Designing a minibinder against a Bacteroidota peptidase domain

Our target is a protein from Bacteroidota that contains a peptidase S24/S26A/S26B/S26C domain, and the sequence here may be just one domain of it. The site comprises the target's N-terminal strand, the helix that follows, and a neighbouring strand with nearby loops.

The target sequence is: MEKKILSKRIIPNDLFFEQVKERLNAGQKVKIPVAGKSMEPFLQNGDLVVLKKFEEKDLINGKIVLAYFNNAYVLHRIVKIKKGLVTLAGDGNIQQVEIISNKDILAVVVSAYRGENELNINTLLGQIWYKLRIVRAVYNKIFGIK

We start from this 73-residue minibinder: DELTEEEKEALKEAFDAMFSVEPPPGVKIEPYLTYDDDGNMIAAVRLTRGDREYVLYLNHNDKFEFEIYEIDD

The predicted pose of the binder on its target:
Amino acid sequence: MEKKILSKRIIPNDLFFEQVKERLNAGQKVKIPVAGKSMEPFLQNGDLVVLKKFEEKDLINGKIVLAYFNNAYVLHRIVKIKKGLVTLAGDGNIQQVEIISNKDILAVVVSAYRGENELNINTLLGQIWYKLRIVRAVYNKIFGIK
Amino acid sequence: DELTEEEKEALKEAFDAMFSVEPPPGVKIEPYLTYDDDGNMIAAVRLTRGDREYVLYLNHNDKFEFEIYEIDD
């Protein structure tokens, strides 16, 4: 079976997320692949997440959300909520966080998959992982990991 | 660097299929891992329908790559 390339384009990510937003606003759940390493160990490149539109009831520490930050979209965990401000962190990040308004959150992850296997995106386990960041920082210094 | 109407239609079709919780009939969706030109591991999604294959490559900063293939034979 042979393939013939017809087109190869590089496209701004905002087009991708506009399509996601349109479907979420229509009340649909949206399945997207995870990109990057920032949500390790809980999510890896190529995992699939199912999103629904973010609602006020979803503003809970430990939820994984798709949010707009610094002219880009991030898929990170809520780690702190204080008076209209929401702090996000990637599970693989130790010090880097994003501080946003709840209005910048587009979606919440309701399920995740690696192949046919459903992944555990437990909010409690994610919060524990974040609270252990000091231990992780010491570990990374010993082994030269950032 | 405007997308042609054919490319816009293909991209919309690929998004419709990829975003669906259940793949549409006759559509195969395969997430996989590959490497970019710098050797970084990146996520990709291959969508196959009829004589067309679409590939989306993720993990670019503010951009993604979209490829369209015609499958002969």

The binder's fourth strand pairs with the target's N-terminal strand, while its first helix lies against the target's helix. All structures and binding effects here are computed, not measured, and could be mistaken. At each step we compare one substitution with the parent sequence, meaning the best design so far.

We begin with proline in place of Ala43, in the binder's second strand. The predicted effect is negative. Alanine rests against the target's Asn45, whereas the proline variant has no reliable bound structure. Proline restricts the backbone and lacks an amide hydrogen, which this parent may accommodate poorly.

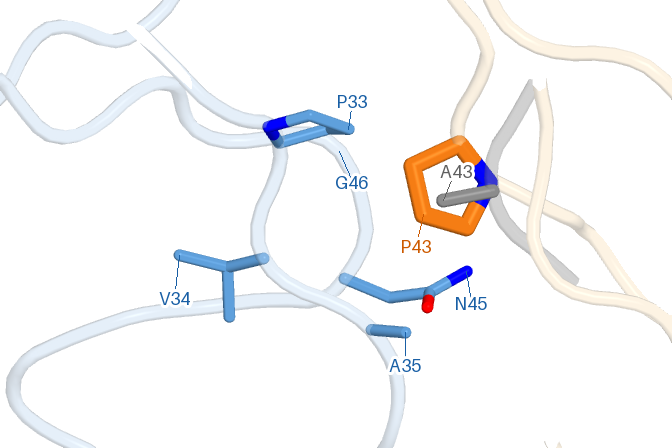
Proline in place of binder Ala43 near target Pro33, Ala35 and Asn45, with the old side chain gray, the new one orange and target residues blue. These views use one predicted model apiece and draw its polar contacts as dashes; some don't hold up in repeat predictions, and the text doesn't count them.

Next comes isoleucine in place of Phe64, in the fourth strand. The ranking is essentially unchanged. Phenylalanine touches the target's Ile11, Pro12, Asn13 and Phe16. Isoleucine keeps only the Phe16 contact and the backbone pairing with Ile11, so the ring's wider reach seems dispensable. We keep the parent.

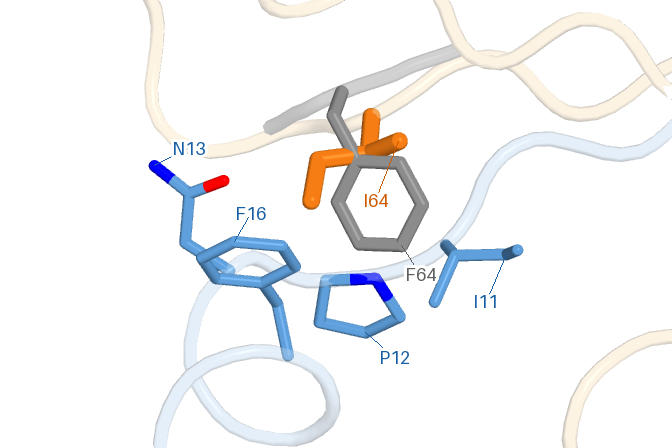
Isoleucine in place of binder Phe64, with target Ile11, Pro12, Asn13 and Phe16.

With threonine in place of Lys63, on the same strand, the design ranks higher. Lysine lies against the target's Ile10; threonine reaches both Ile10 and Ile11, although binder Val45 loses contact with target Pro33. A short, branched side chain suits a strand and probably fits these isoleucines better. Thr63 joins the parent sequence.

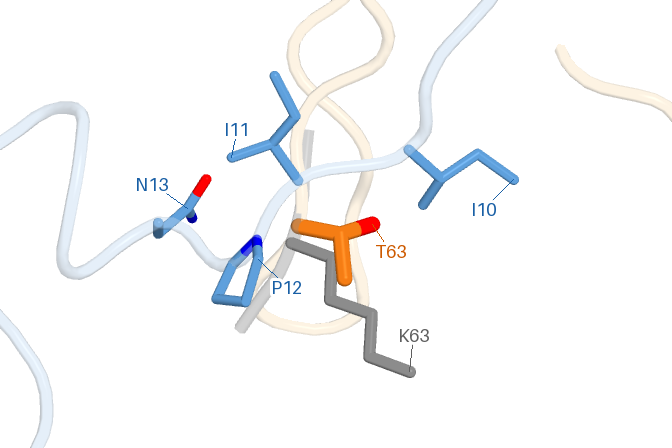
Threonine in place of binder Lys63, with target Ile10 through Asn13.

Further along, glutamine in place of Tyr69 ranks lower. Tyrosine covers the target's Lys3, Lys4 and Ile5, and with glutamine the binder's placement becomes uncertain. A broad ring may cover isoleucine and the hydrocarbon stems of lysines better than a flexible amide can.

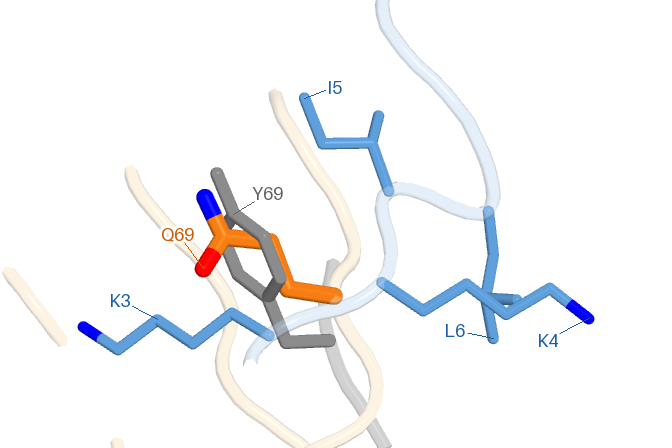
Glutamine in place of binder Tyr69, with target Lys3 through Leu6.

Now take glycine in place of Arg52, in the third strand. The predicted effect is strongly negative. Arginine leans on the target's Leu6, and the variant yields no dependable complex. Glycine removes that side chain and may also loosen the binder's sheet.

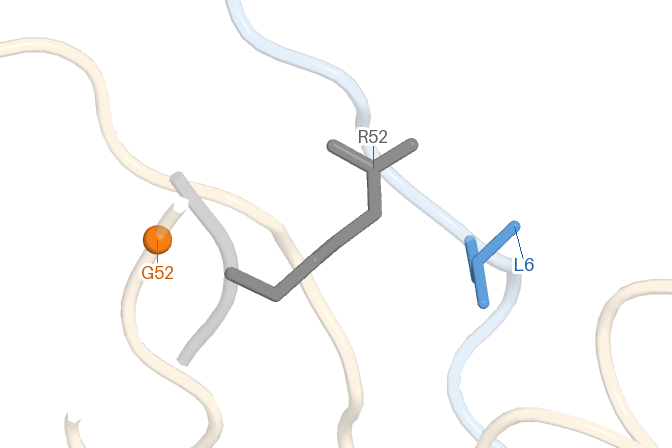
Glycine in place of binder Arg52, with target Leu6.

Phenylalanine in place of Ile42, in the second strand, has a neutral predicted effect. Isoleucine only grazes the target's Asn45, and the ring finds no lasting partner. Binder Val45 and His60 pick up contacts with target Pro33 and Gly36, respectively, but the parent stays as it is.

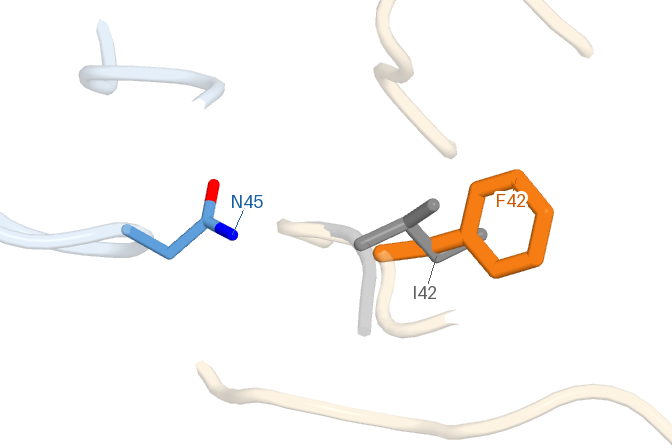
Phenylalanine in place of binder Ile42, with target Asn45.

In the binder's opening loop, valine in place of Leu3 ranks far lower. Leucine nestles against the target's Arg9 and Ile11, while the valine design cannot be placed with confidence. Both are hydrophobic, so leucine's extra reach or its shape may be what matters.

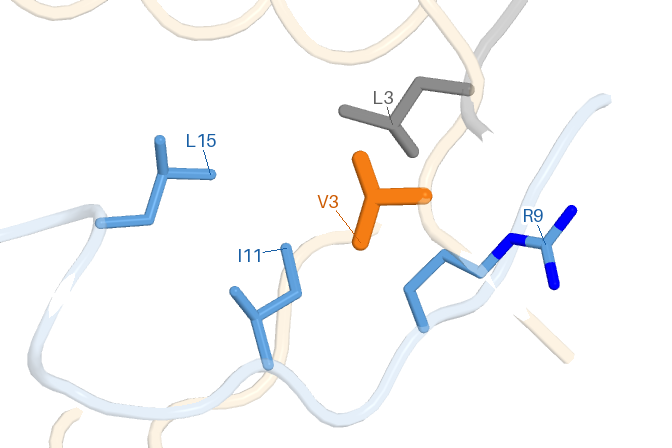
Valine in place of binder Leu3, with target Arg9, Ile11 and Leu15.

For glutamine in place of Phe19, in the first helix, the predicted effect is strongly negative. The ring sits among the target's Phe16, Gln19, Val20, Arg23, Val30 and Ile32, and its backbone bonds to target Lys31. With glutamine, no convincing binding arrangement emerges. A polar amide is presumably a poor filling for this largely hydrophobic pocket.

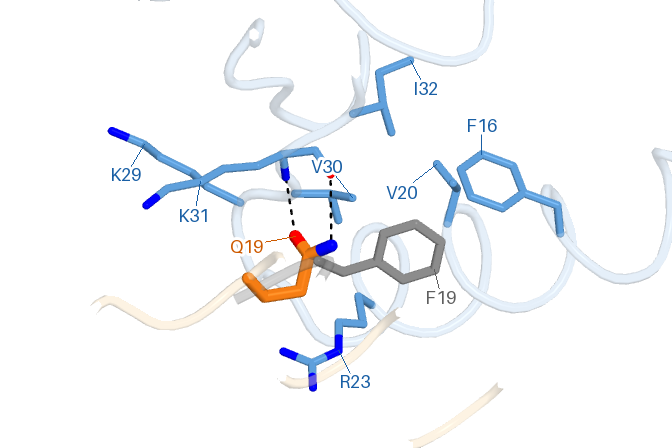
Glutamine in place of binder Phe19, with target residues including Phe16, Val20, Val30 and Ile32.

Back on the fourth strand, proline in place of Ile68 ranks far lower. Isoleucine pairs its backbone with the target's Leu6 and Ser7 and also lies against them. The variant has no trustworthy bound structure, probably because proline cannot donate a backbone hydrogen bond to the shared sheet.

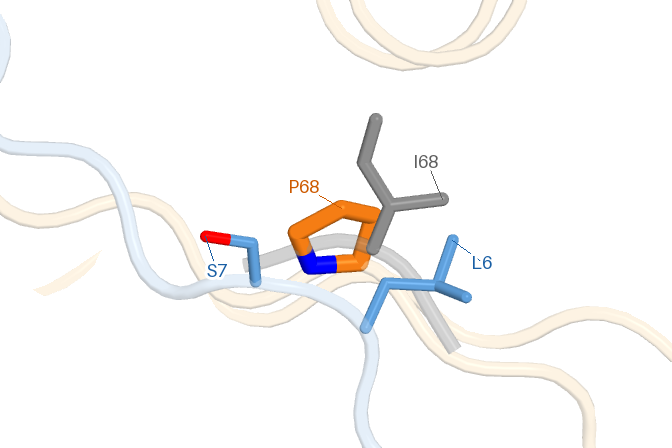
Proline in place of binder Ile68, with target Leu6 and Ser7.

We turn to phenylalanine in place of Leu58, in the third strand. The predicted effect is strongly positive. Leucine touches only the target's Pro33, but the ring spans Pro33 and Phe16, plausibly filling the hydrophobic space between them. Elsewhere, binder Phe15 gains contact with target Leu15, and binder Asp62 hydrogen-bonds to target Asn13 while coming close to the like-charged Asp14. We carry Phe58 forward.

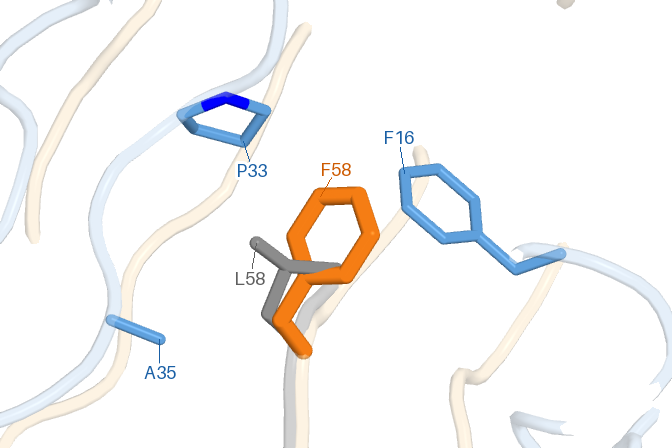
Phenylalanine in place of binder Leu58, with target Phe16, Pro33 and Ala35.

On this parent, we revisit proline in place of Ala43. The design ranks higher. Alanine now only brushes the target's Val34, Asn45 and Gly46, whereas proline settles against Ala35. This substitution ranked lower before Thr63 and Phe58 arrived, so its value appears to depend on context, perhaps on how the binder is seated. Pro43 is retained.

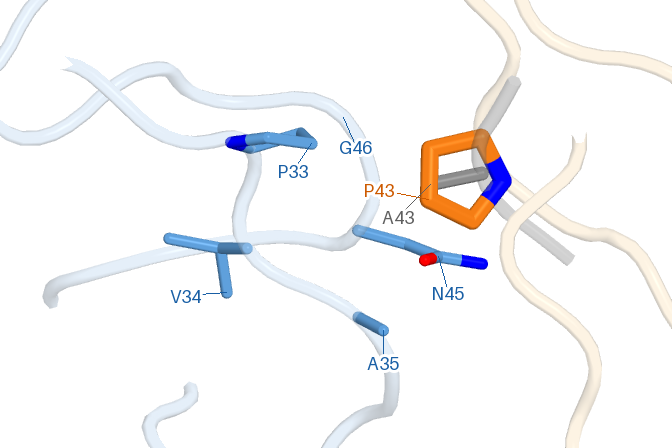
Proline in place of binder Ala43, with target Pro33, Val34, Ala35, Asn45 and Gly46.

Isoleucine in place of Phe19 ranks far lower. It keeps the backbone bond to the target's Lys31 and much of the pocket, but loses target Gln19 and Ile32. New contacts from the binder's helix to target Leu15 and Arg23 do not make up the difference. Taken with the glutamine result, this suggests the pocket needs a ring's size and shape as well as hydrophobicity.

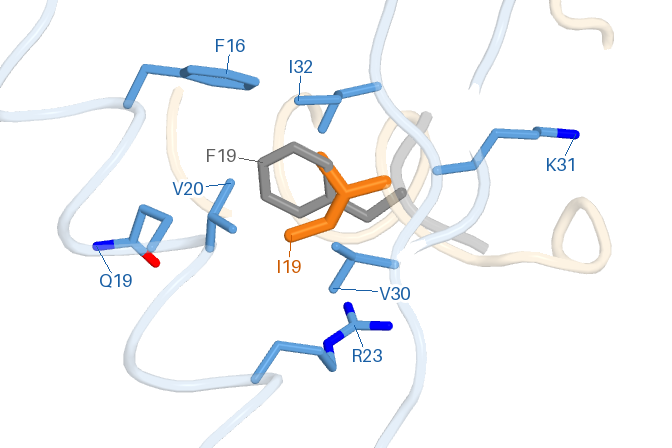
Isoleucine in place of binder Phe19, with target residues including Phe16, Gln19, Arg23 and Ile32.

In the same helix, glutamine in place of Glu7 has a negative predicted effect. Glutamate lies against the target's Ser7 and Arg9, hydrogen-bonding to the serine and forming a salt bridge with the arginine. Glutamine hydrogen-bonds to both but loses the packing and the salt bridge, so the charge probably matters.

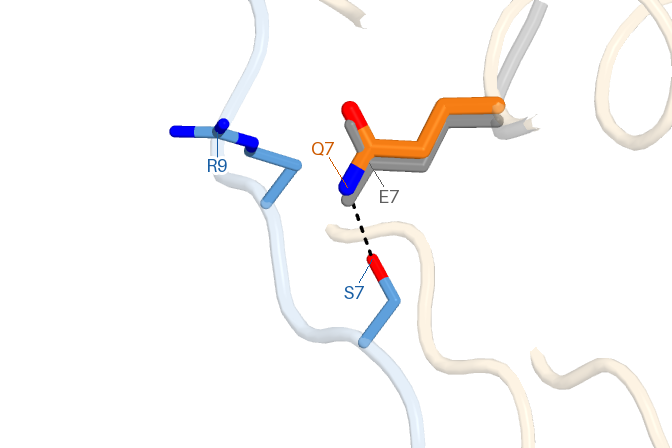
Glutamine in place of binder Glu7, with target Ser7 and Arg9.

With leucine in place of Asn59, in a binder loop, the ranking holds about level. Neither side chain engages the target consistently. Binder Pro31 and Thr63 gain contacts with target Leu48 and Pro12, respectively, without evident benefit, and we keep asparagine.

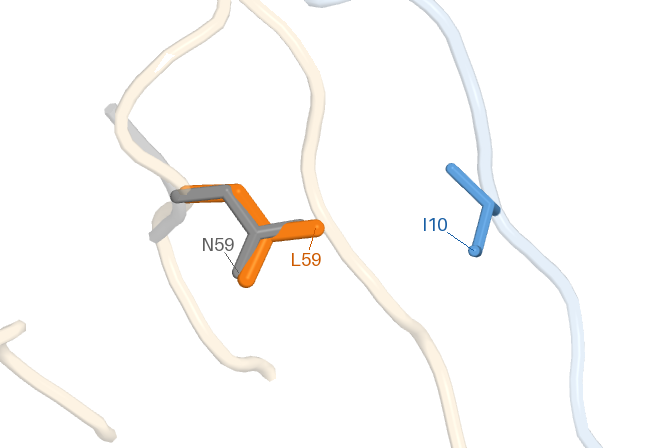
Leucine in place of binder Asn59, with target Ile10.

In that same loop, the predicted effect of arginine in place of Asp62 is positive. Both pair their backbone with the target's Asn13. Arginine gives up aspartate's additional hydrogen bond there, but also ends the close approach of a negative charge to target Asp14. No new salt bridge appears, so relief of repulsion is the likely explanation. Arg62 enters the parent sequence.

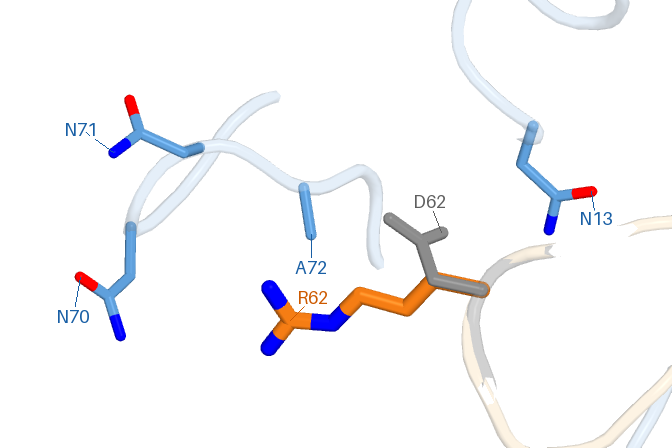
Arginine in place of binder Asp62, with target Asn13, Asn70, Asn71 and Ala72.

Tyrosine in place of Lys12, in the first helix, ranks about the same. Lysine scarcely reaches the target's Arg23, while tyrosine rests on target Gln19. Binder Leu11 and Asn61 also gain contacts, with target Ile11 and Asn13, respectively. The added contacts bring no clear advantage, and lysine stays.

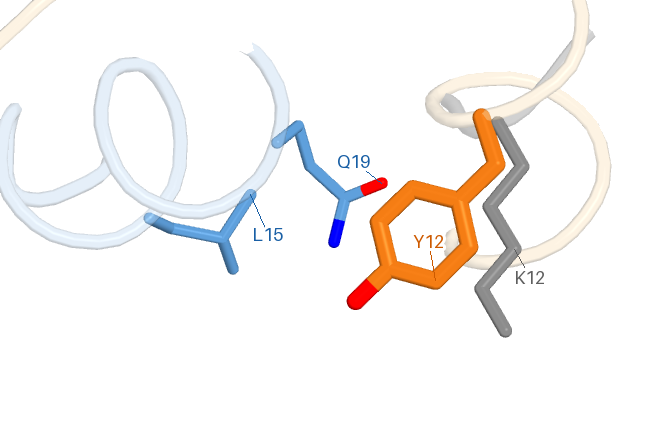
Tyrosine in place of binder Lys12, with target Leu15 and Gln19.

For glutamate in place of Lys8, also in that helix, the predicted effect is neutral. Neither residue holds a contact with the target, which probably explains why reversing the charge matters so little. The parent is unchanged.

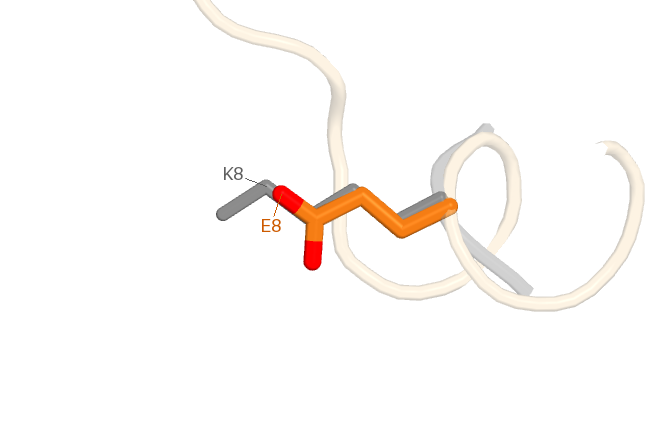
Glutamate in place of binder Lys8, with no target residue near enough to be drawn.

The best design overall carries Pro43, Phe58, Arg62 and Thr63. It ranks far higher than the start, and its interface is predicted with confidence.

Its sequence is: DELTEEEKEALKEAFDAMFSVEPPPGVKIEPYLTYDDDGNMIPAVRLTRGDREYVLYFNHNRTFEFEIYEIDD

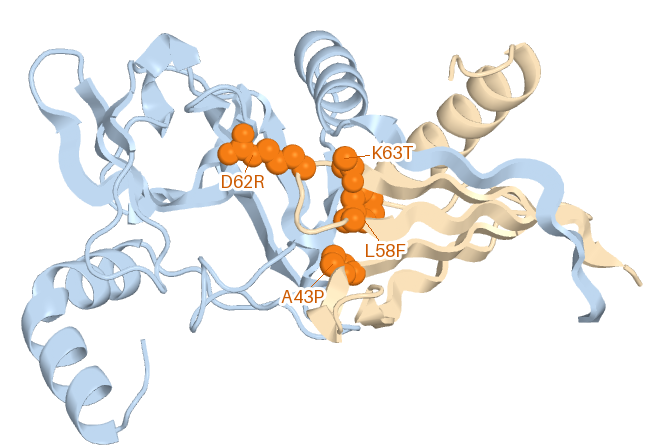
The final complex, with the target pale blue, the binder pale orange and side chains that differ from the start as orange spheres.

So what does this target want? The predictions favor a binder strand that pairs with its N-terminal strand, with backbone bonding intact at binder Ile68, a small branched residue at position 63 and a broad ring at 69. They favor aromatic rings at binder positions 19 and 58, both meeting target Phe16, while position 64 also accepts isoleucine. Around target Arg9 they favor the binder's Leu3 and negatively charged Glu7, and against target Leu6, the long side chain of Arg52.

The changes to avoid, on these predictions, are shrinking those supporting side chains at 3, 19, 52 and 69, neutralizing Glu7, putting proline at 68 and leaving a negative charge near target Asp14. Proline at binder position 43 is favored only in the later context, so a substitution can deserve another look once the parent has changed.